# Shaping a Nanobody Interface for a Cupin Domain-Containing Protein

Target, a cupin domain-containing protein: MQVPDGAEFHEFEQVWEQGVRAGRRYQEFLRVPAMSAGVYALAADAKDPQQPHAEDELYVVISGCGTVLVGEDSRPVGPGSIVYVPAEMPHRFTGITEDLRVVVVFSPAESRPTGGSS

Starting nanobody binder, numbered sequentially along the chain: ELQLVESGGGLVQAGGSLTVSCAASGDISSFRVLGWSRQAPGKERELVAEIFRDGDTDYADTVKGRFTISRDNAKNTLYLQMNSLKPEDTAMYYCAASRGHHGLGADHWGQGTQVTVSG

Modelled complex:
């Protein structure tokens, strides 16, 4: 079995630009069994209709301004905010007043919902 | 793997309307988000529209009010209705489906259909 060869080095702006150039809202840059990570972009006033999921999640806000709802807790977020979302906890960004750009980490790696078969 | 095939592109005069379609080879109802991006000649791709599993939609400012995304789960087909077309809408239009939790990602993309708007 081949695994990724050691360390990976990424620059936030380059990952973000890759996602923009590909027309994506989310650009994954890391995937190993223990974790996955990507860059998530939300324009001002954008909707963020998230659903609970099995993975634990960490957000690191790089730029922008808004609010995060986790369970019943509502908190402002901005550059440097770090948010832990336990598995299955309802959450979403809301009240976005400046475009949010966020590093997202899942643990374990973000699962894909089954599409059927087997 | 899921295959996405766009169709319905073509030449249309400015001010006209066109619908592009995206046929999926399998069940699209399980995807958290479906959407459209476009790439104009000499430009980078631009996210155009997203439709989420719960029916919510989101649009780029450049198309808001003119374009409508919709889906037909029974036919496994995604649509983009484009009205009041402008020459600036000329682009290759790509459909996409993602299973991730944060909007359109890299999961599945079609090969595109060309829309050309003549002034």
């Amino acid at each position: 079995m081949q695994v990724p060869d050691g360390a990976e080095f990424h620059e936030f702006e380059q990952v973000w630009e890759q996602g923009v150039r590909a027309g994506r809202r989310y650009q994954e840059f890391l995937r190993v069994p223990a974790m996955s990570a990507g860059v998530y972009a939300l324009a001002a006033d954008a909707k963020d209709p998230q659903q609970p999921h099995a993975e634990d999640e960490l957000y690191v806000v790089i730029s922008g301004c808004g609010t995060v709802l986790v369970g019943e807790d509502s908190r402002p977020v901005g550059p440097g905010s770090i948010v832990y979302v336990p598995a299955e906890m309802p959450h979403r960004f809301t009240g976005i007043t400046e475009d949010l750009r966020v590093v997202v980490v899942f643990s374990p790696a973000e699962s894909r919902p089954t599409g059927g078969s087997s | 793997e899921l295959q996405l095939v766009e169709s319905g592109g073509g030449l249309v005069q400015a001010g006209g309307s066109l619908t592009v379609s995206c046929a999926a080879s399998g069940d699209i109802s399980s995807f958290r988000v479906l959407g459209w991006s476009r790439q104009a000649p000499g430009k980078e791709r631009e996210l155009v529209a997203e439709i989420f599993r719960d029916g919510d939609t989101d649009y780029a400012d450049t198309v808001k009010g003119r374009f409508t995304i919709s889906r037909d789960n029974a036919k496994n087909t995604l649509y983009l209705q484009m009205n009041s077309l402008k020459p600036e809408d000329t682009a290759m239009y790509y459909c996409a489906a993602s299973r991730g939790h944060h909007g359109l990602g890299a999961d599945h993309w079609g090969q595109g259909t060309q829309v050309t708007v003549s002034g």

All structures and outcomes here were computed, and no binding was measured.

## CDR2 and the CDR3 backbone

Round 1 combined the binder mutations Asp27→Gly, Glu50→Ser and Phe52→Tyr. Asp27 had no consistent contact, Glu50 formed a salt bridge with target Arg25, and Phe52 rested against target Pro49. In terms of predicted binding, this was a step backward from the starting design. The variant could not be placed reliably. Losing the charge pair may have contributed, but the three effects were inseparable.

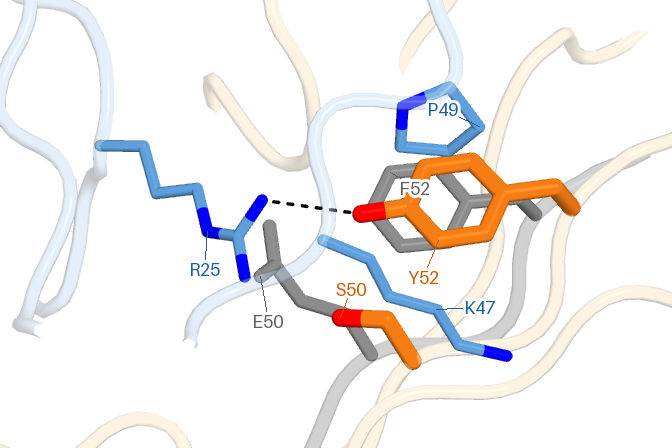
Phe52→Tyr and Glu50→Ser, with old side chains gray, new ones orange, and target Arg25, Lys47 and Pro49 blue. In every panel, a dashed line is a polar contact in that particular model; only those that persist from model to model count as bonds in the text.

Round 2 tried Phe52→Leu alone, replacing the ring against target Pro49. Its predicted effect was to weaken binding greatly, and no dependable binding geometry emerged. Aromatic faces stack well on proline, an interaction that leucine probably could not replace.

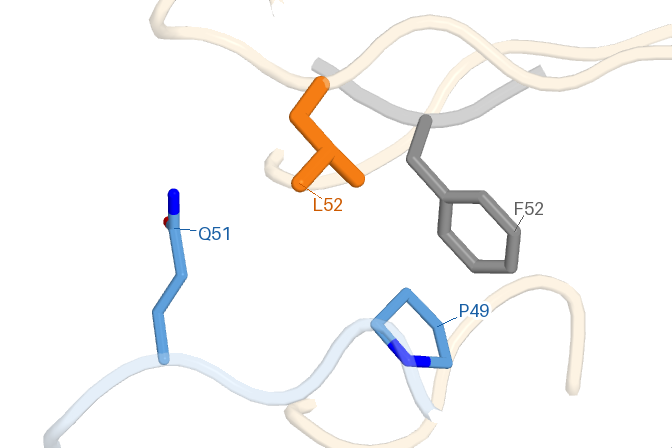
Phe52→Leu beside target Pro49 and Gln51.

Round 3 made Leu104→Gln in CDR3, where the leucine backbone hydrogen-bonded to the backbones of target Arg25 and Tyr26. Due to this mutation, the modelled interaction was severely undermined, leaving the binder's placement uncertain. Glutamine offers the same backbone groups, so the side chain apparently mattered too.

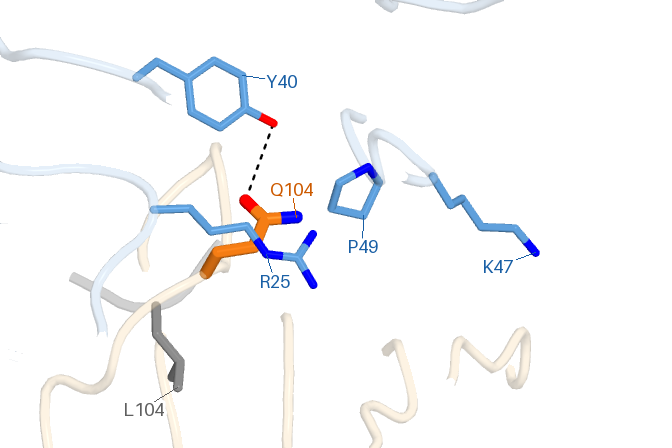
Leu104→Gln with target Arg25, Tyr40, Lys47 and Pro49.

Round 4 tried Leu104→Ile at the same backbone-pairing position. The change increased predicted affinity and entered the running best. Ile104 kept the bonds to target Arg25 and Tyr26, so the contacts did not explain the gain. Its β-branched side chain may have favored the extended conformation that such pairing needs.

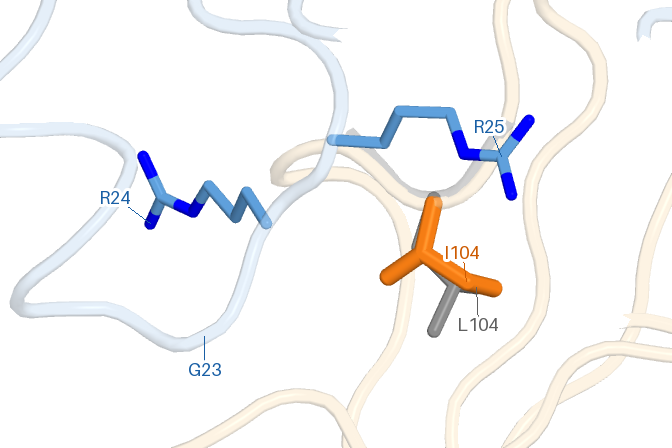
Leu104→Ile alongside target Gly23, Arg24 and Arg25.

## The CDR2 face and binder His102

Round 5 introduced Arg32→Tyr, Phe52→His and Asp56→Ser, replacing residues that touched target Pro113, Pro49 and Lys47, respectively. Of the two designs, the running best was by far the better predicted binder. The variant had no reliable placement, and with three contacts altered, no single mutation could be blamed.

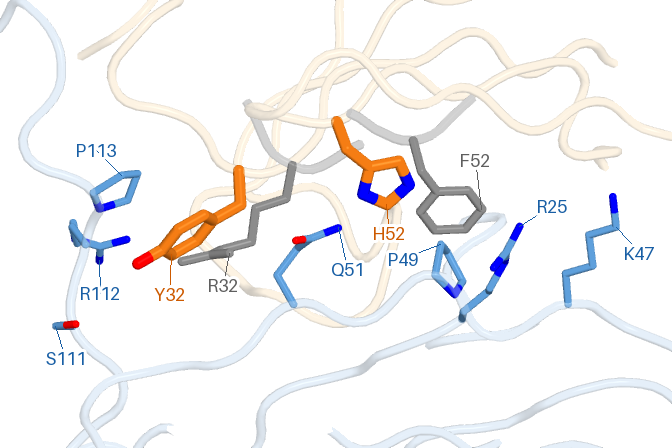
Arg32→Tyr and Phe52→His with target Lys47, Pro49 and Pro113.

Round 6 made Asp58→Val, replacing another salt-bridge partner of target Arg25. For predicted binding, this was neither a clear gain nor a loss, and the running best stood. Val58 only grazed target Arg25 and Lys47, while binder Asp56 lost contact with target Lys47 and binder His102 with target Val104. Binder Glu50 may have sufficed to balance the arginine's charge.

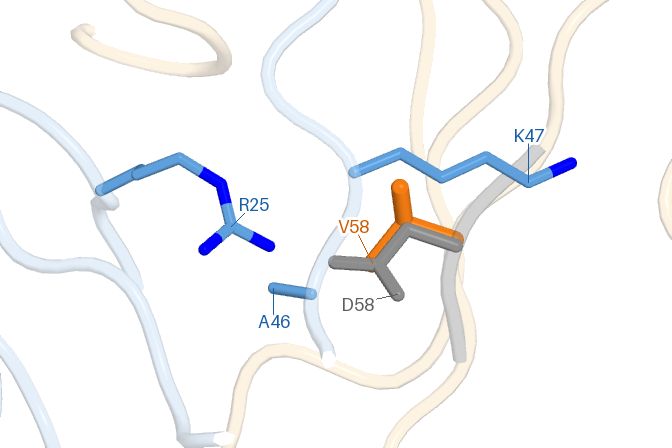
Asp58→Val near target Arg25, Ala46 and Lys47.

Round 7 paired Glu50→Asp, shortening the acid that met target Arg25, with Asp56→Asn, neutralizing the one against target Lys47. Together they weakened predicted binding sharply. No trustworthy complex resulted, but reduced reach or reduced negative charge could have suited this basic patch poorly.

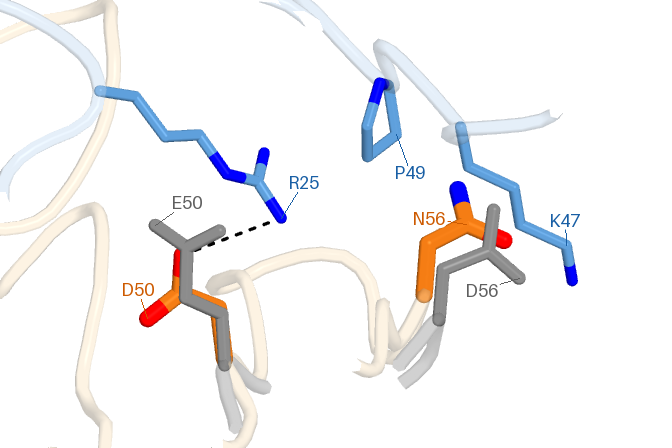
Asp56→Asn and Glu50→Asp with target Arg25, Lys47 and Pro49.

Round 8 combined Arg32→Leu and His102→Leu. Arg32 touched target Pro113. His102 nestled among target Tyr26, Tyr40, Tyr59, Val104 and Phe106 and hydrogen-bonded to target Gln50, Glu57 and Tyr59. With these mutations, the computed interaction was badly undermined, and the new contacts could not be established. Leucine has no polar side-chain atoms, so it may have left the pocket's hydrogen-bonding groups unsatisfied.

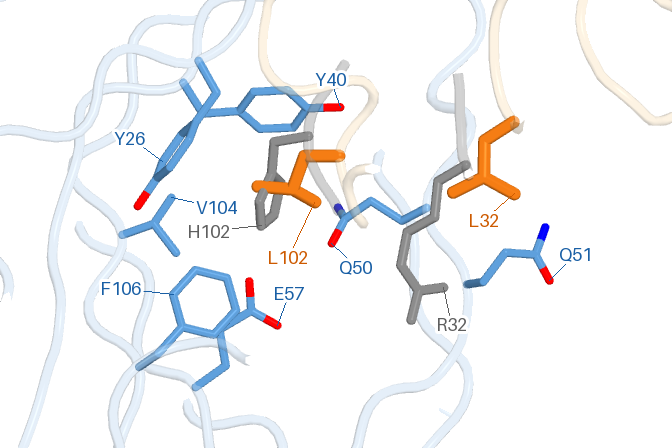
His102→Leu and Arg32→Leu with target Tyr26, Gln50, Glu57 and Phe106.

Round 9 made Glu50→Ser and His102→Trp, altering a partner of target Arg25 and the occupant of that same pocket. The changes greatly decreased predicted affinity and gave no credible placement. Tryptophan may have been too bulky, although the missing acid was another possible cause.

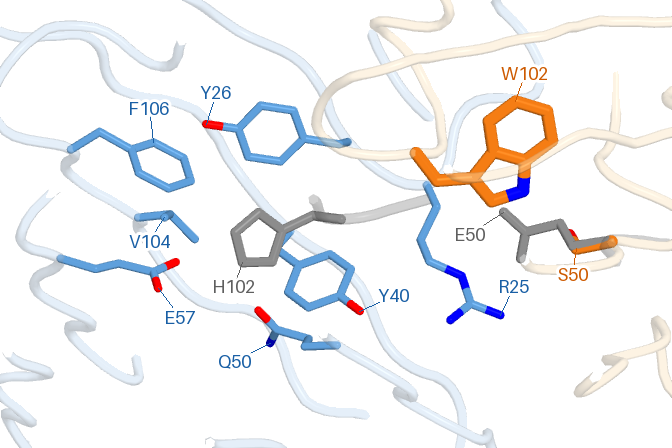
His102→Trp and Glu50→Ser, overlaid on the earlier design's pose, with target Arg25, Tyr40 and Glu57.

## Around target Pro49 and Pro113

Round 10 introduced Phe52→Trp and Asp54→Ser. Phe52 lay against target Pro49, which Asp54 only brushed. Of the two designs, the variant was the better predicted binder, and it became the running best. Trp52 still lay on the proline, and Ser54 remained marginal. The broader ring may have stacked better, but neither mutation was tested alone.

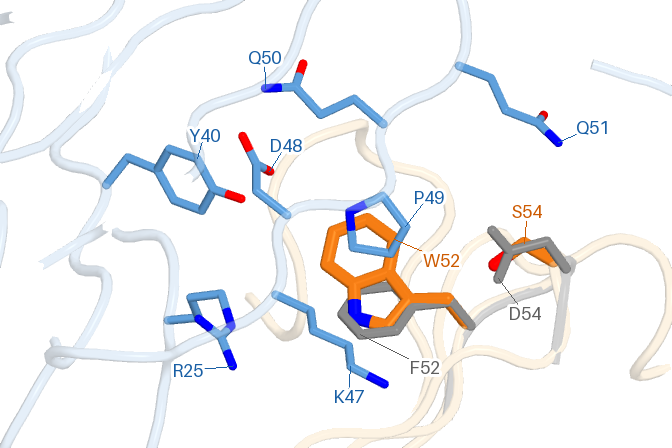
Phe52→Trp and Asp54→Ser near target Asp48, Pro49 and Gln50.

Round 11 combined Trp52→Phe, Arg53→Asp and Ala106→Tyr. Trp52 covered target Pro49, Arg53 had no stable partner, and Ala106 grazed target Arg24. In predicted binding, this was a large step backward, with no dependable geometry. Because phenylalanine had been tolerated earlier, the charge reversal or the bulky tyrosine probably contributed.

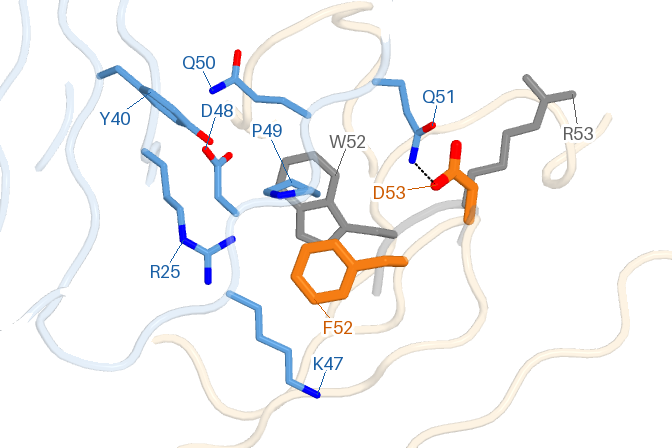
Trp52→Phe and Arg53→Asp with target Asp48, Pro49 and Gln51.

Round 12 made Arg99→Asn, Gly105→Ser and Ala106→Gly in CDR3. Arg99 leaned on target Pro113 and hydrogen-bonded to its backbone. Gly105 brushed target Arg24 and Tyr26, and Ala106 brushed that arginine. The set strengthened predicted binding and was carried forward. Asn99 preserved the proline contacts, Ser105 settled against target Tyr26, and Gly106 stayed peripheral. The added packing may have helped, though it was not isolated.

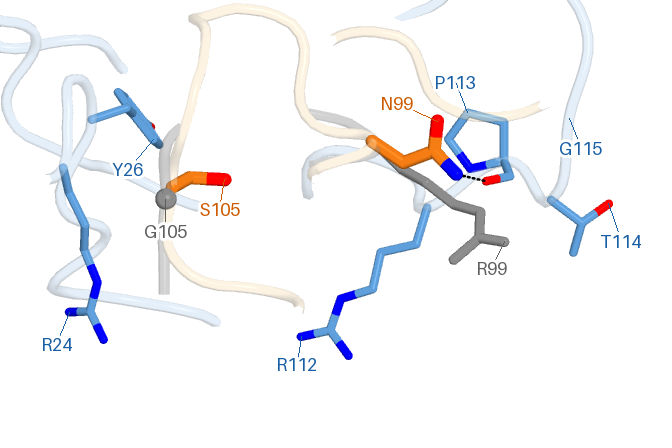
Arg99→Asn and Gly105→Ser with target Arg24, Tyr26 and Pro113.

## The loops around target Arg25 and Tyr26

Round 13 combined Ser30→Asp, Asp58→Tyr and Ile104→Leu. Ser30 touched target Gly115, and Ile104 paired with the backbone of target Arg25 and Tyr26. Asp58 formed a salt bridge with target Arg25, touched target Ala46 and Lys47, and hydrogen-bonded to the lysine's backbone. These mutations severely undermined the modelled interaction. Asp30 kept its contact, but Tyr58 retained only target Ala46, and Leu104 lost the backbone bonds. Leucine had made those bonds originally, so the large tyrosine may have helped dislodge it.

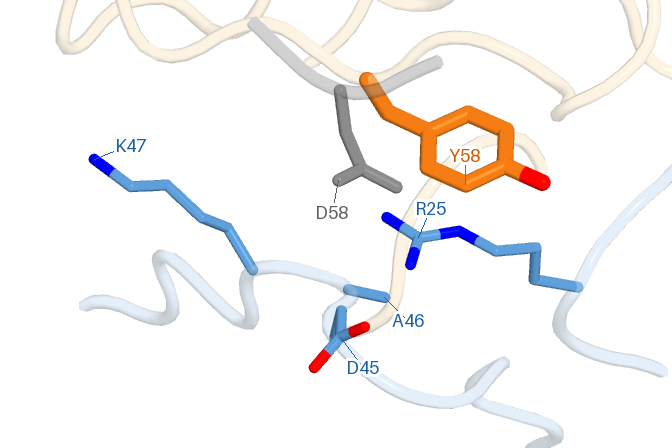
Asp58→Tyr beside target Arg25, Asp45, Ala46 and Lys47.

Round 14 introduced Trp52→Val, Arg53→His and His102→Val. Trp52 met target Pro49, Arg53 lacked a regular contact, and His102 filled the target's aromatic pocket. Predicted affinity decreased steeply, and the binder's position was unresolved. Valine probably could replace neither the stacking ring nor the hydrogen-bonding one.

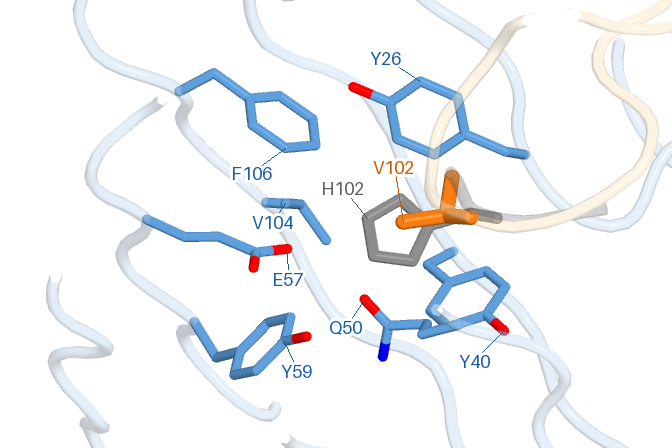
His102→Val among target Tyr26, Tyr40, Gln50, Glu57 and Tyr59.

Round 15 tested Arg53→Asn, at a CDR2 position without a persistent target contact. Neither design was clearly the better predicted binder, so the running best kept its arginine. Asn53 only skimmed target Gln51, suggesting that the position contributed little.

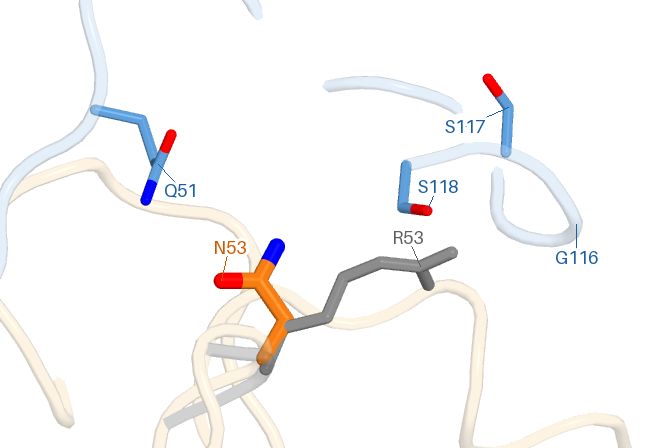
Arg53→Asn with target Gln51, Gly116, Ser117 and Ser118.

Round 16 joined Arg53→Asn, at that peripheral site, with Ile104→Gln, at the backbone partner of target Arg25 and Tyr26. For predicted binding, this was a major step backward. Asn53 again skimmed target Gln51, while Gln104 lost the backbone pairing. Binder Ser105 gained a backbone hydrogen bond to target Arg24, but binder Leu47 left target Arg25, and binder Asp58 lost its bond to target Lys47. Since Arg53→Asn alone was about neutral, glutamine was the likely cause, echoing round 3.

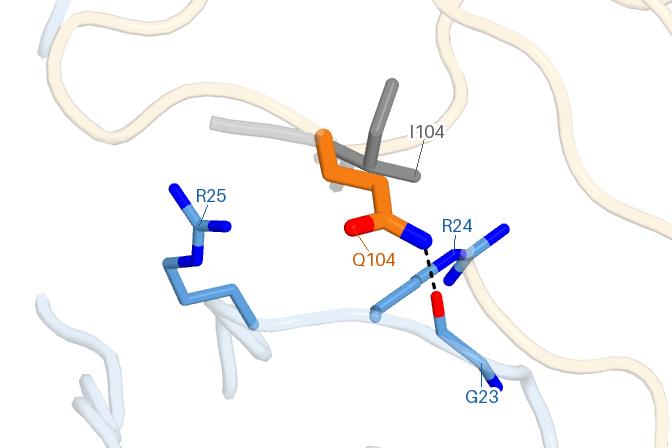
Ile104→Gln alongside target Gly23, Arg24 and Arg25.

Round 17 made Arg32→Pro and Ile104→Trp. Arg32 lightly touched target Pro113, and Ile104 held the backbone pairing. Their computed effect was to weaken binding greatly, leaving no reliable placement. Proline may have distorted CDR1, or tryptophan may have crowded the paired backbones.

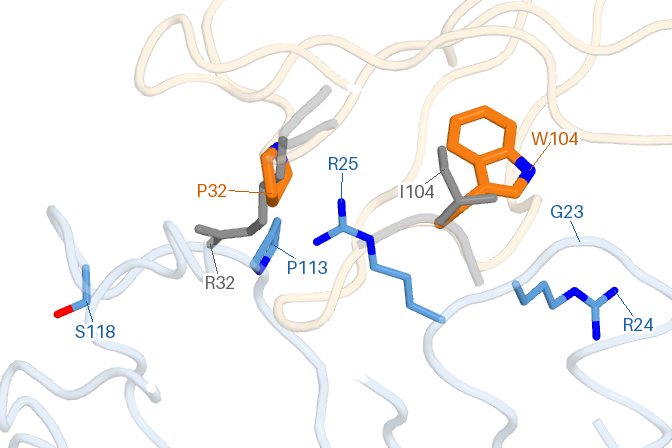
Ile104→Trp and Arg32→Pro with target Gly23, Arg24, Arg25 and Pro113.

## The whole interface

The best design came from round 12 and carried Phe52→Trp, Asp54→Ser, Arg99→Asn, Leu104→Ile, Gly105→Ser and Ala106→Gly. It was predicted to bind far better than the start, with moderate confidence in its interface.

Final sequence: ELQLVESGGGLVQAGGSLTVSCAASGDISSFRVLGWSRQAPGKERELVAEIWRSGDTDYADTVKGRFTISRDNAKNTLYLQMNSLKPEDTAMYYCAASNGHHGISGDHWGQGTQVTVSG

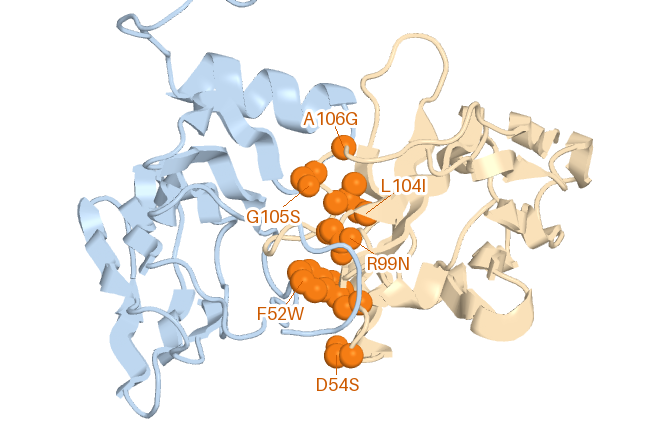
The final complex, with the target pale blue, the binder pale orange and the mutated side chains as orange spheres.

The predictions favored a CDR3 with histidine at 102, whose polar ring packed among target aromatics while hydrogen-bonding to target Gln50, Glu57 and Tyr59. At binder position 104 they favored hydrophobic, β-branched isoleucine for pairing with the backbone of target Arg25 and Tyr26. In CDR2 they favored a large aromatic at 52 against target Pro49 and glutamate at 50 opposite target Arg25. Positions 50 and 102 changed only in combinations, so those preferences were less certain.

Binder Asn99 and Ser105 supplied small polar side chains against target Pro113 and Tyr26. Binder His101 hydrogen-bonded to target Glu55, and framework Glu44 paired with target Arg21, but neither was varied. Binder positions 53 and 58 tolerated asparagine and valine, respectively.

The predictions argued against aliphatic replacements at binder positions 52 and 102, glutamine at 104 and, on evidence from combined mutations, shortening Glu50 or placing tryptophan at 102 or 104.